Student: The target is a non-specific serine/threonine protein kinase from Verrucomicrobiae, possibly just one domain of it.

Target sequence: MLHIVTPLIVSKESKSRSTVLWKDPHSPSWVADVFRLWKETARPYPTSDYTVFKNGSRSIVARWKSSDGPFIIKHYKTPGLRRRVRFAFSKSRCMQNWHMSELCHSLGLAVPKFIFVAEERWVGLPGRSLSIMEYIKGIPLHLWATSESRTATEIREVAVKLAKEIDRLSTAMITHGDCKASNIIVTGDHQPYFVDLDGAIQHRSRSAFRKAYFKDARRFRANWLQDDTGELFSNVFSDHPLHS

Starting nanobody, numbered sequentially: EVQLLESGGGLVQAGDSLRLSCAASGRTDDLYIMGWFRQAPGKEREFVAAIILLGDSTYYADSVKGRFTISRDNAKNTVYLQMNSLKPEDTAIYYCAAPNTIALSNPRTPENYYYWGQGTQVTVSS

A model of the two together, with the target as the first chain:
């Protein structure tokens, strides 16, 4: 009831190679072109419409300018052998991120909506993967909140919305896992979005949840150690999660 | 890529006003923030002002706060720096800058900016 599991489509390429995918039914037709190019070249597009945000050891995150506006394309590189074997018994990072995002969205959190996910598999072991999700047009929270043109009233408005989103996560015993201000994008209508759910965990015990919750709270407060605006965010995390 | 062109520098007297312009061309739809920096002879390049091109978020160095105003022309990829109540210590080469990514963590740090203009001289005589 808290989330909906959508069936994956399996496309067998050979005896040892397959691709598992999901596509939003309302996704644009160009999604198929992106998927085909990714399969053929193993690389994102070499076009002017493509701007890399992050080129890390595990993944590349880029904004792609499409005919329907900008989207985020995330390319997960092939994991090392030990992680590939581990992911045979659990979801890969790409699939875990997609599943967590769907769950958070069903809880009413402002998170980017996924429109496409694909994962290559070799002898059942996950290889590289691809996700396409909506681009959240906005400003990272710390940058947004420390602008000269930002009022305390606007900051309190966003802080209230953040507190509500943290409460929603808490009701499902979910922690973000890396609650830095740079992982929160404030849109033009003052809606904070959580981006990058790679570290998010739904805990099985209240004790594990509380430990991780207060770790996130400390990380969030650390954004403001050199900044008076941090007092306006003091109520985003509760001292008594699961009681309020 | 992105090219930045500053204009509007010159020689003025203390107390005067001056308006700098920075025109951006090329792949400008990727621009997220534009900043002004300045460098006086023998000194390090220092932050002056920045504007987020989405919305009206602005940032100023303490030394120019209340005297300088950064703004933009929504119809053009042009950013302005209105400099009022100029002082001799404002004398410097003024540079326009922009990052090559949209994940800028600190608008005040010159190392976070990738594209730079050639600069325009501002001289304030006493």
């Amino acid at each position: 009831m808290l989330h909906i599991v959508t069936p994956l489509i399996v496309s067998k390429e050979s005896k040892s190679r397959s691709t598992v995918l999901w596509k939003d039914p309302h996704s644009p037709s160009w999604v198929a072109d992106v998927f085909r190019l990714w399969k053929e070249t193993a690389r994102p597009y070499p076009t002017s419409d493509y701007t890399v945000f992050k080129n890390g050891s595990r993944s590349i995150v880029a904004r792609w300018k499409s005919s329907d506006g900008p989207f985020i394309i995330k390319h997960y590189k092939t994991p090392g052998l030990r992680r590939r074997v581990r992911f045979a018994f659990s979801k890969s990072r790409c699939m875990q991120n997609w599943h967590m995002s769907e769950l958070c969205h069903s809880l009413g959190l402002a998170v980017p909506k996924f429109i496409f996910v694909a994962e290559e598999r070799w002898v059942g072991l996950p290889g590289r993967s691809l996700s396409i999700m909506e681009y959240i047009k906005g400003i990272p929270l710390h940058l947004w909140a420390t602008s000269e043109s930002r009022t305390a009233t606007e900051i309190r408005e966003v802080a209230v919305k953040l507190a509500k989103e943290i409460d929603r996560l808490s009701t499902a015993m979910i922690t973000h896992g890396d609650c830095k201000a740079s992982n929160i994008i404030v849109t033009g209508d003052h809606q904070p979005y959580f981006v990058d759910l790679d570290g998010a965990i739904q805990h099985r015990s209240r004790s594990a949840f509380r430990k991780a919750y207060f770790k996130d709270a400390r990380r969030f407060r650390a954004n403001w150690l050199q900044d008076d605006t941090g007092e306006l965010f003091s109520n985003v995390f509760s001292d008594h999660p699961l009681h309020s | 890529e992105v090219q930045l062109l500053e204009s509007g520098g010159g020689l003025v007297q203390a107390g005067d006003s001056l308006r700098l312009s920075c025109a951006a061309s090329g792949r400008t739809d990727d621009l997220y923030i534009m900043g002004w920096f300045r460098q006086a002879p023998g000194k390090e390049r220092e932050f002056v002002a920045a504007i987020i091109l989405l919305g009206d978020s602005t940032y100023y160095a303490d030394s120019v706060k209340g005297r300088f105003t950064i703004s933009r022309d929504n119809a053009k990829n042009t950013v302005y720096l209105q400099m009022n109540s100029l002082k001799p210590e404002d004398t410097a080469i003024y540079y326009c800058a922009a990052p090559n990514t949209i994940a800028l963590s600190n608008p005040r740090t010159p190392e976070n900016y990738y594209y730079w203009g050639q600069g325009t001289q501002v001289t304030v005589s006493s």

Tutor: All structures and effects on binding discussed here are computed predictions, not measurements.

Student: The first mutant is D30E, in CDR1. D30 hydrogen-bonds to and rests against target T51, and forms a salt bridge with target R63. What happens?

Tutor: Predicted binding is essentially unchanged, so the starting design remains the parent, our best so far. E30 makes the same contacts, although binder R27 loses its hydrogen bond to the backbone of target S48. The site seems to accept a longer side chain carrying the same charge.

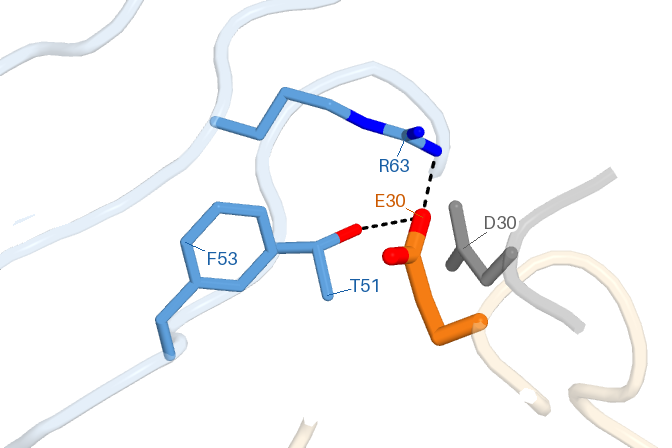
D30E near target T51, F53 and R63, with the old side chain in gray, the new one in orange and target residues in blue. Only one of the repeated predictions is pictured each time, with dashes for its possible hydrogen bonds; the text counts only contacts that most of the models share.

Student: What about Y59T in CDR2? The tyrosine hydrogen-bonds to the backbone of target L143 and lies against L143, T146 and S147.

Tutor: This mutant is predicted to bind far more weakly, and no reliable complex emerges. Threonine keeps a hydroxyl, but is probably too short to reach that backbone or cover the target helix as the ring does.

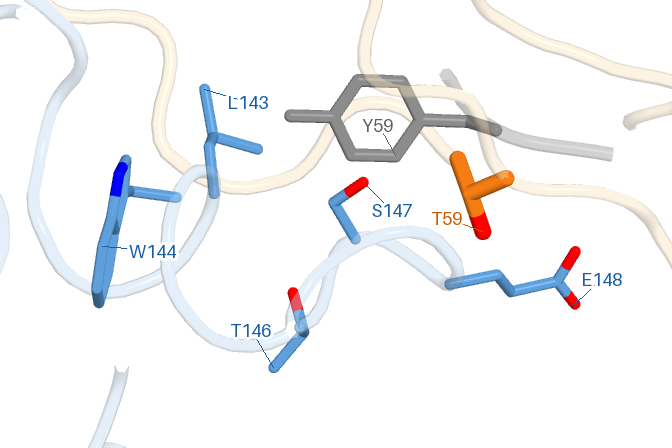
Y59T with target L143, W144, T146, S147 and E148.

Student: R108H changes a CDR3 arginine that forms a salt bridge with target E148. How does it fare?

Tutor: The predicted effect is strongly negative, with the nanobody's placement left uncertain. Histidine is shorter and mostly uncharged at neutral pH, so it is likely a poor partner for the glutamate.

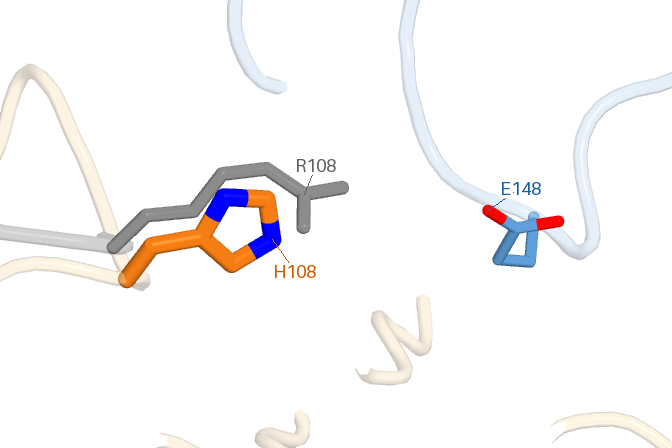
R108H with target E148.

Student: And P107N next door, where the proline sits against target L143?

Tutor: It is predicted to bind much more weakly, without a dependable binding arrangement. Proline offers a nonpolar surface and restricts the backbone. Asparagine does neither, so the cause could be lost packing, a looser CDR3, or both.

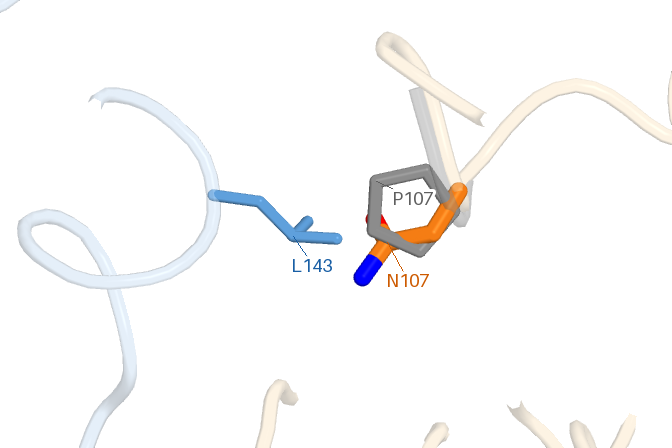
P107N with target L143.

Student: In CDR2, L54 lies against K137 and G138 in a target loop. What does L54R do?

Tutor: It has a large negative predicted effect, and the complex cannot be modelled with confidence. Placing a long, positive side chain beside the target's lysine may cause repulsion or crowding.

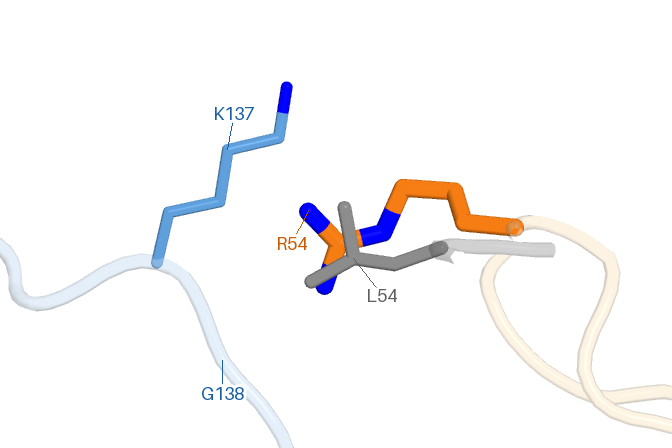
L54R with target K137 and G138.

Student: Next is T58Y, also in CDR2. T58 makes hydrogen bonds involving backbone atoms with target S147, E148 and S149.

Tutor: The mutant is predicted to bind more tightly and becomes the parent. Y58 keeps the bonds to S147 and E148, loses the one to S149, and now lies against E148 and S149. The ring's added contact with this loop plausibly outweighs the lost bond.

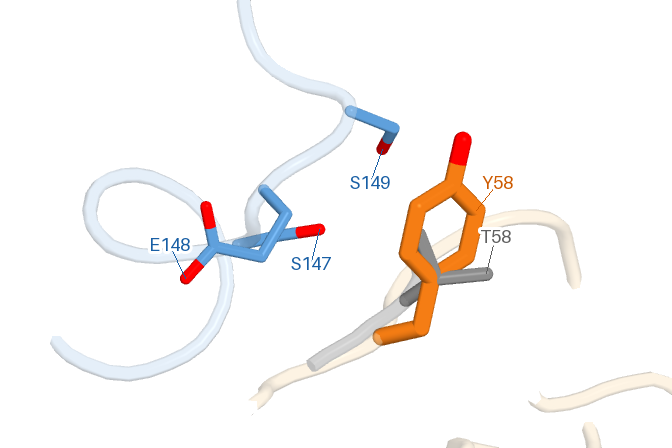
T58Y with target S147, E148 and S149.

Student: Its neighbor S57 hydrogen-bonds to target R150. What comes of S57A?

Tutor: The predicted effect is positive, and we carry it forward alongside Y58. A57 only grazes target I139, S147, S149 and R150, so the contacts don't explain the gain. A hydrogen bond near the surface can be worth little, because water competes for both partners.

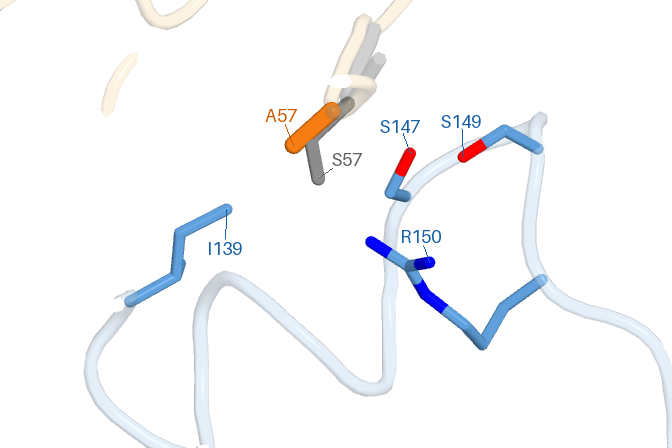
S57A with target I139, S147, S149 and R150.

Student: G55, in the same CDR, just brushes target I139. How does G55D compare with the parent?

Tutor: It is predicted to bind far more weakly. Yet D55 forms a salt bridge with target R150, and binder R108 regains its bridge to target E148, while binder I102 loses contact with target T51. Perhaps a charge beside the nonpolar I139 is costly, or the nanobody shifts unfavorably. New salt bridges alone don't guarantee a better design.

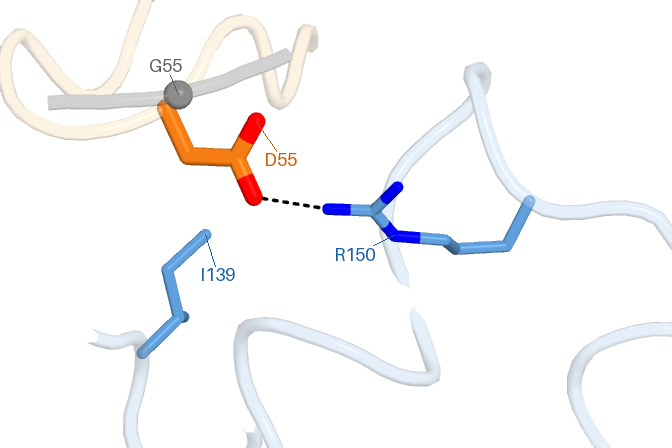
G55D with target I139 and R150.

Student: Y58T restores the threonine while keeping A57. The tyrosine has backbone hydrogen bonds with target S147 and E148, and side-chain contact with E148 and S149. What is the result?

Tutor: The predicted effect is negative, so Y58 stays. T58 retains those hydrogen bonds but not the packing, and binder Y59 loses contact with target T146. This supports the idea that the ring itself contributes, with either serine or alanine beside it.

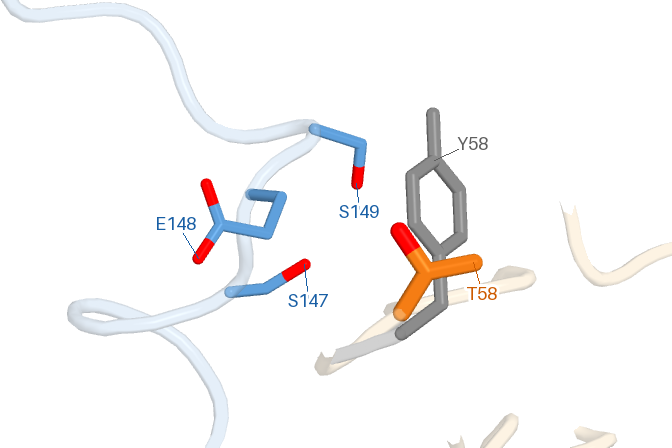
Y58T with target S147, E148 and S149.

Student: What about Y32M in CDR1? In the current parent, Y32 only skims target G138, I139 and P140.

Tutor: This one is predicted to bind more tightly, making a new parent with M32, A57 and Y58. M32 merely brushes target R63, and binder P107 loses its packing against target L143. The contacts offer no clear explanation, though a slimmer, flexible side chain might let neighboring loops settle better.

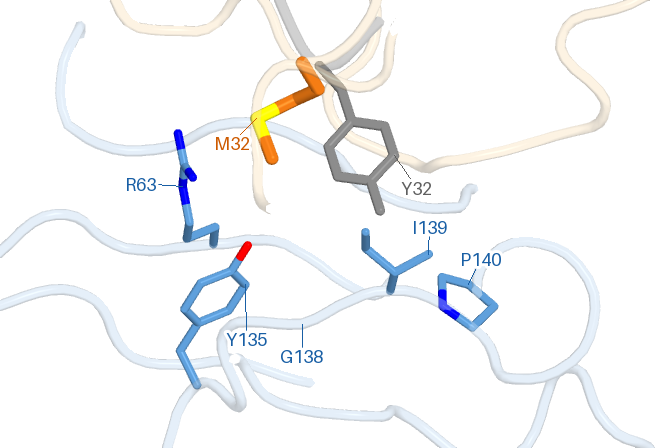
Y32M with target R63, Y135, G138, I139 and P140.

Student: In CDR3, A103 makes light contact with target F53. What does A103S do?

Tutor: The mutant is predicted to bind more weakly than the parent. S103 has no consistent contact with the target. A hydroxyl may suit the edge of that aromatic ring less well than a plain methyl group does.

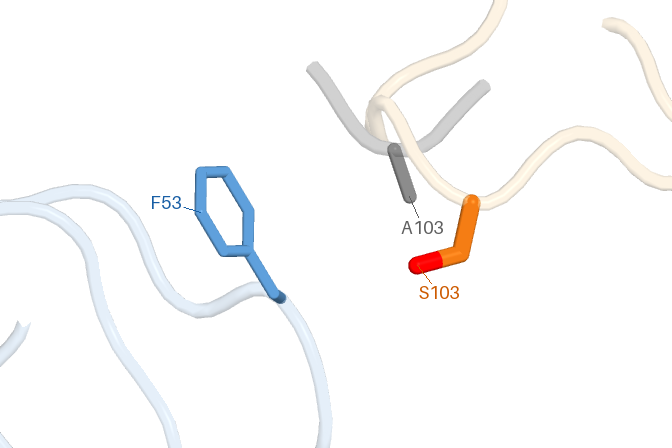
A103S with target F53.

Student: L54Q returns to the leucine resting on target K137 and G138. How does glutamine do there?

Tutor: The predicted effect is neutral, and the parent keeps its leucine. Q54 only grazes target K137 and I139, while binder D29 and D56 gain backbone hydrogen bonds to target R63 and R150, respectively. Those may compensate for the lost packing. Since glutamine is tolerated, arginine's problem seems to be charge or size more than polarity.

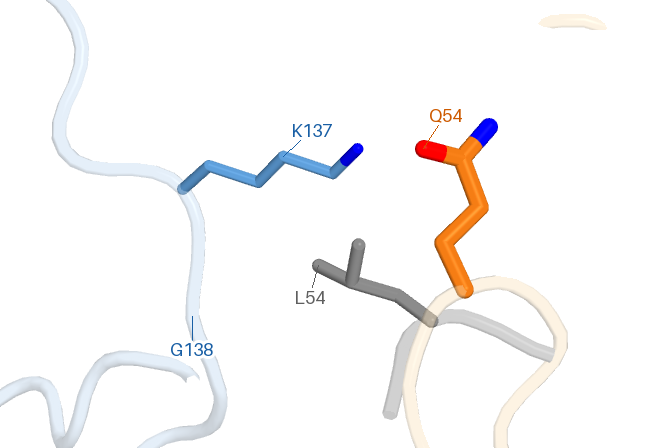
L54Q with target K137 and G138.

Student: Then T101M, in CDR3, where the threonine lightly touches V52 and F53 on a target strand?

Tutor: The predicted effect is negative. M101 just brushes F53 and no longer touches V52, so the extra length adds no real packing. Such faint contacts explain little, but the compact, branched threonine may help shape the loop.

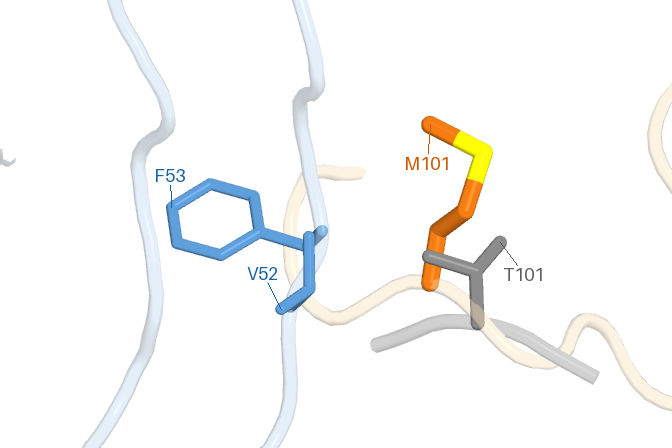
T101M with target V52 and F53.

Student: I102, next along, nestles against target T51, F53 and R63. What happens with I102V?

Tutor: It is predicted to bind about as tightly as the parent, which stays as it is. V102 lies against the same residues. Valine is also branched and nonpolar, and apparently still large enough for this patch.

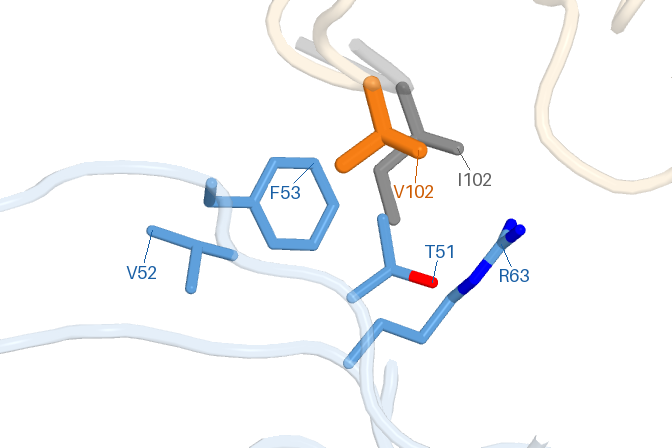
I102V with target T51, V52, F53 and R63.

Student: G55L changes the CDR2 glycine, which now has only glancing contact with target I139 and R150. What is predicted?

Tutor: Binding is predicted to stay about level, so G55 is kept. L55 settles against target G138, I139, T187 and G188, but the added contact brings no net gain. There appears to be room for a side chain, which suggests that aspartate's trouble comes from its charge or polarity.

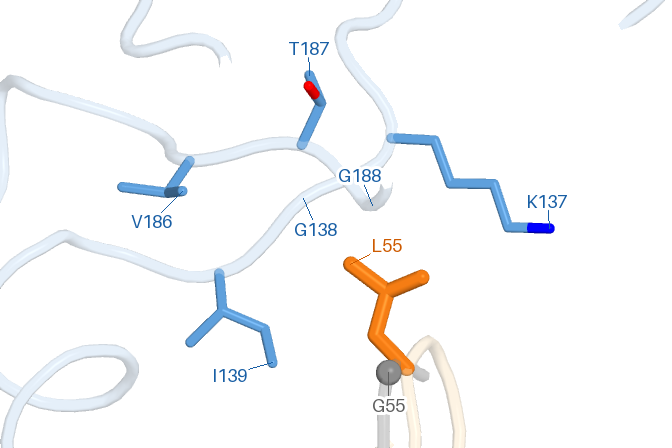
G55L with target K137, G138, I139, V186, T187 and G188.

Student: And I102T, replacing the isoleucine that rests on target T51, F53 and R63?

Tutor: That mutant is predicted to bind more weakly. T102 holds on to T51 and F53 but loses R63, although binder P107 regains contact with target L143. Threonine has nearly the shape of the tolerated valine, with a hydroxyl in place of a methyl, so this position likely needs nonpolar character.

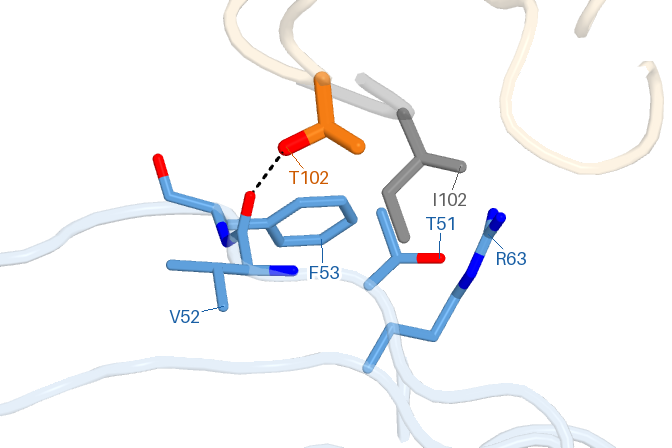
I102T with target T51, V52, F53 and R63.

Student: In CDR1, D30 now forms salt bridges with target R63 and K65. What does D30L do?

Tutor: Its predicted effect is negative. L30 rests against target T51, but the salt bridges are gone. Binder L54 also loses contact with target G138, and binder I102 with target T51 and R63. In exchange, binder D29 and D56 gain backbone hydrogen bonds to target R63 and R150, and binder P107 meets target L143. Given that glutamate is tolerated here, the missing negative charge is the likeliest cause.

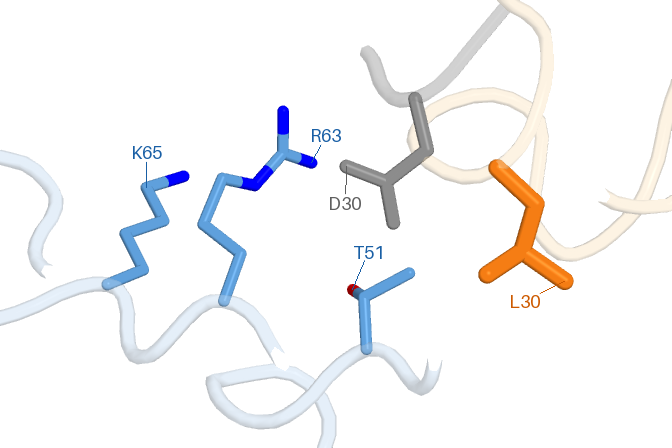
D30L with target T51, R63 and K65.

Student: Which design is best overall?

Tutor: The parent carrying Y32M, S57A and T58Y. It is predicted to bind far more tightly than the starting design, and its interface is modelled with confidence.

Final sequence: EVQLLESGGGLVQAGDSLRLSCAASGRTDDLMIMGWFRQAPGKEREFVAAIILLGDAYYYADSVKGRFTISRDNAKNTVYLQMNSLKPEDTAIYYCAAPNTIALSNPRTPENYYYWGQGTQVTVSS

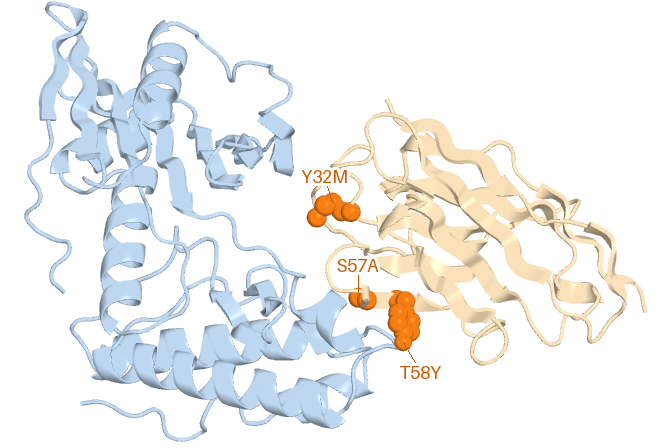
The whole final complex, with the target in pale blue, the binder in pale orange and the side chains that differ from the start as orange spheres.

Student: So what does this target want from a binder?

Tutor: The predictions favor aromatic side chains at binder positions 58 and 59, covering the target from L143 to S149, supported by backbone hydrogen bonds from CDR2. Binder framework residues Y60 and K65 meet target E148, while binder I52 and L104 lie against the nonpolar stretch around target I139, though none of these is varied here.

At the target's strands, the predictions favor an acidic residue at binder position 30, which joins D29 in facing the basic patch of target R63 and K65. Position 102 suits a branched, nonpolar side chain, isoleucine or valine, against target T51, F53 and R63. Alanine is preferred over serine at binder positions 57 and 103, methionine over tyrosine at 32, and threonine over methionine at 101.

Binder positions 54 and 55 accept the uncharged replacements tried, but the predictions argue against arginine at 54 and aspartate at 55. They also argue against shrinking either CDR2 tyrosine to threonine, making 102 polar or removing the charge at 30. Binder P107 and R108 look worth keeping too: replacing either in the starting design is predicted to be very costly, even though neither is a main contact in the final complex.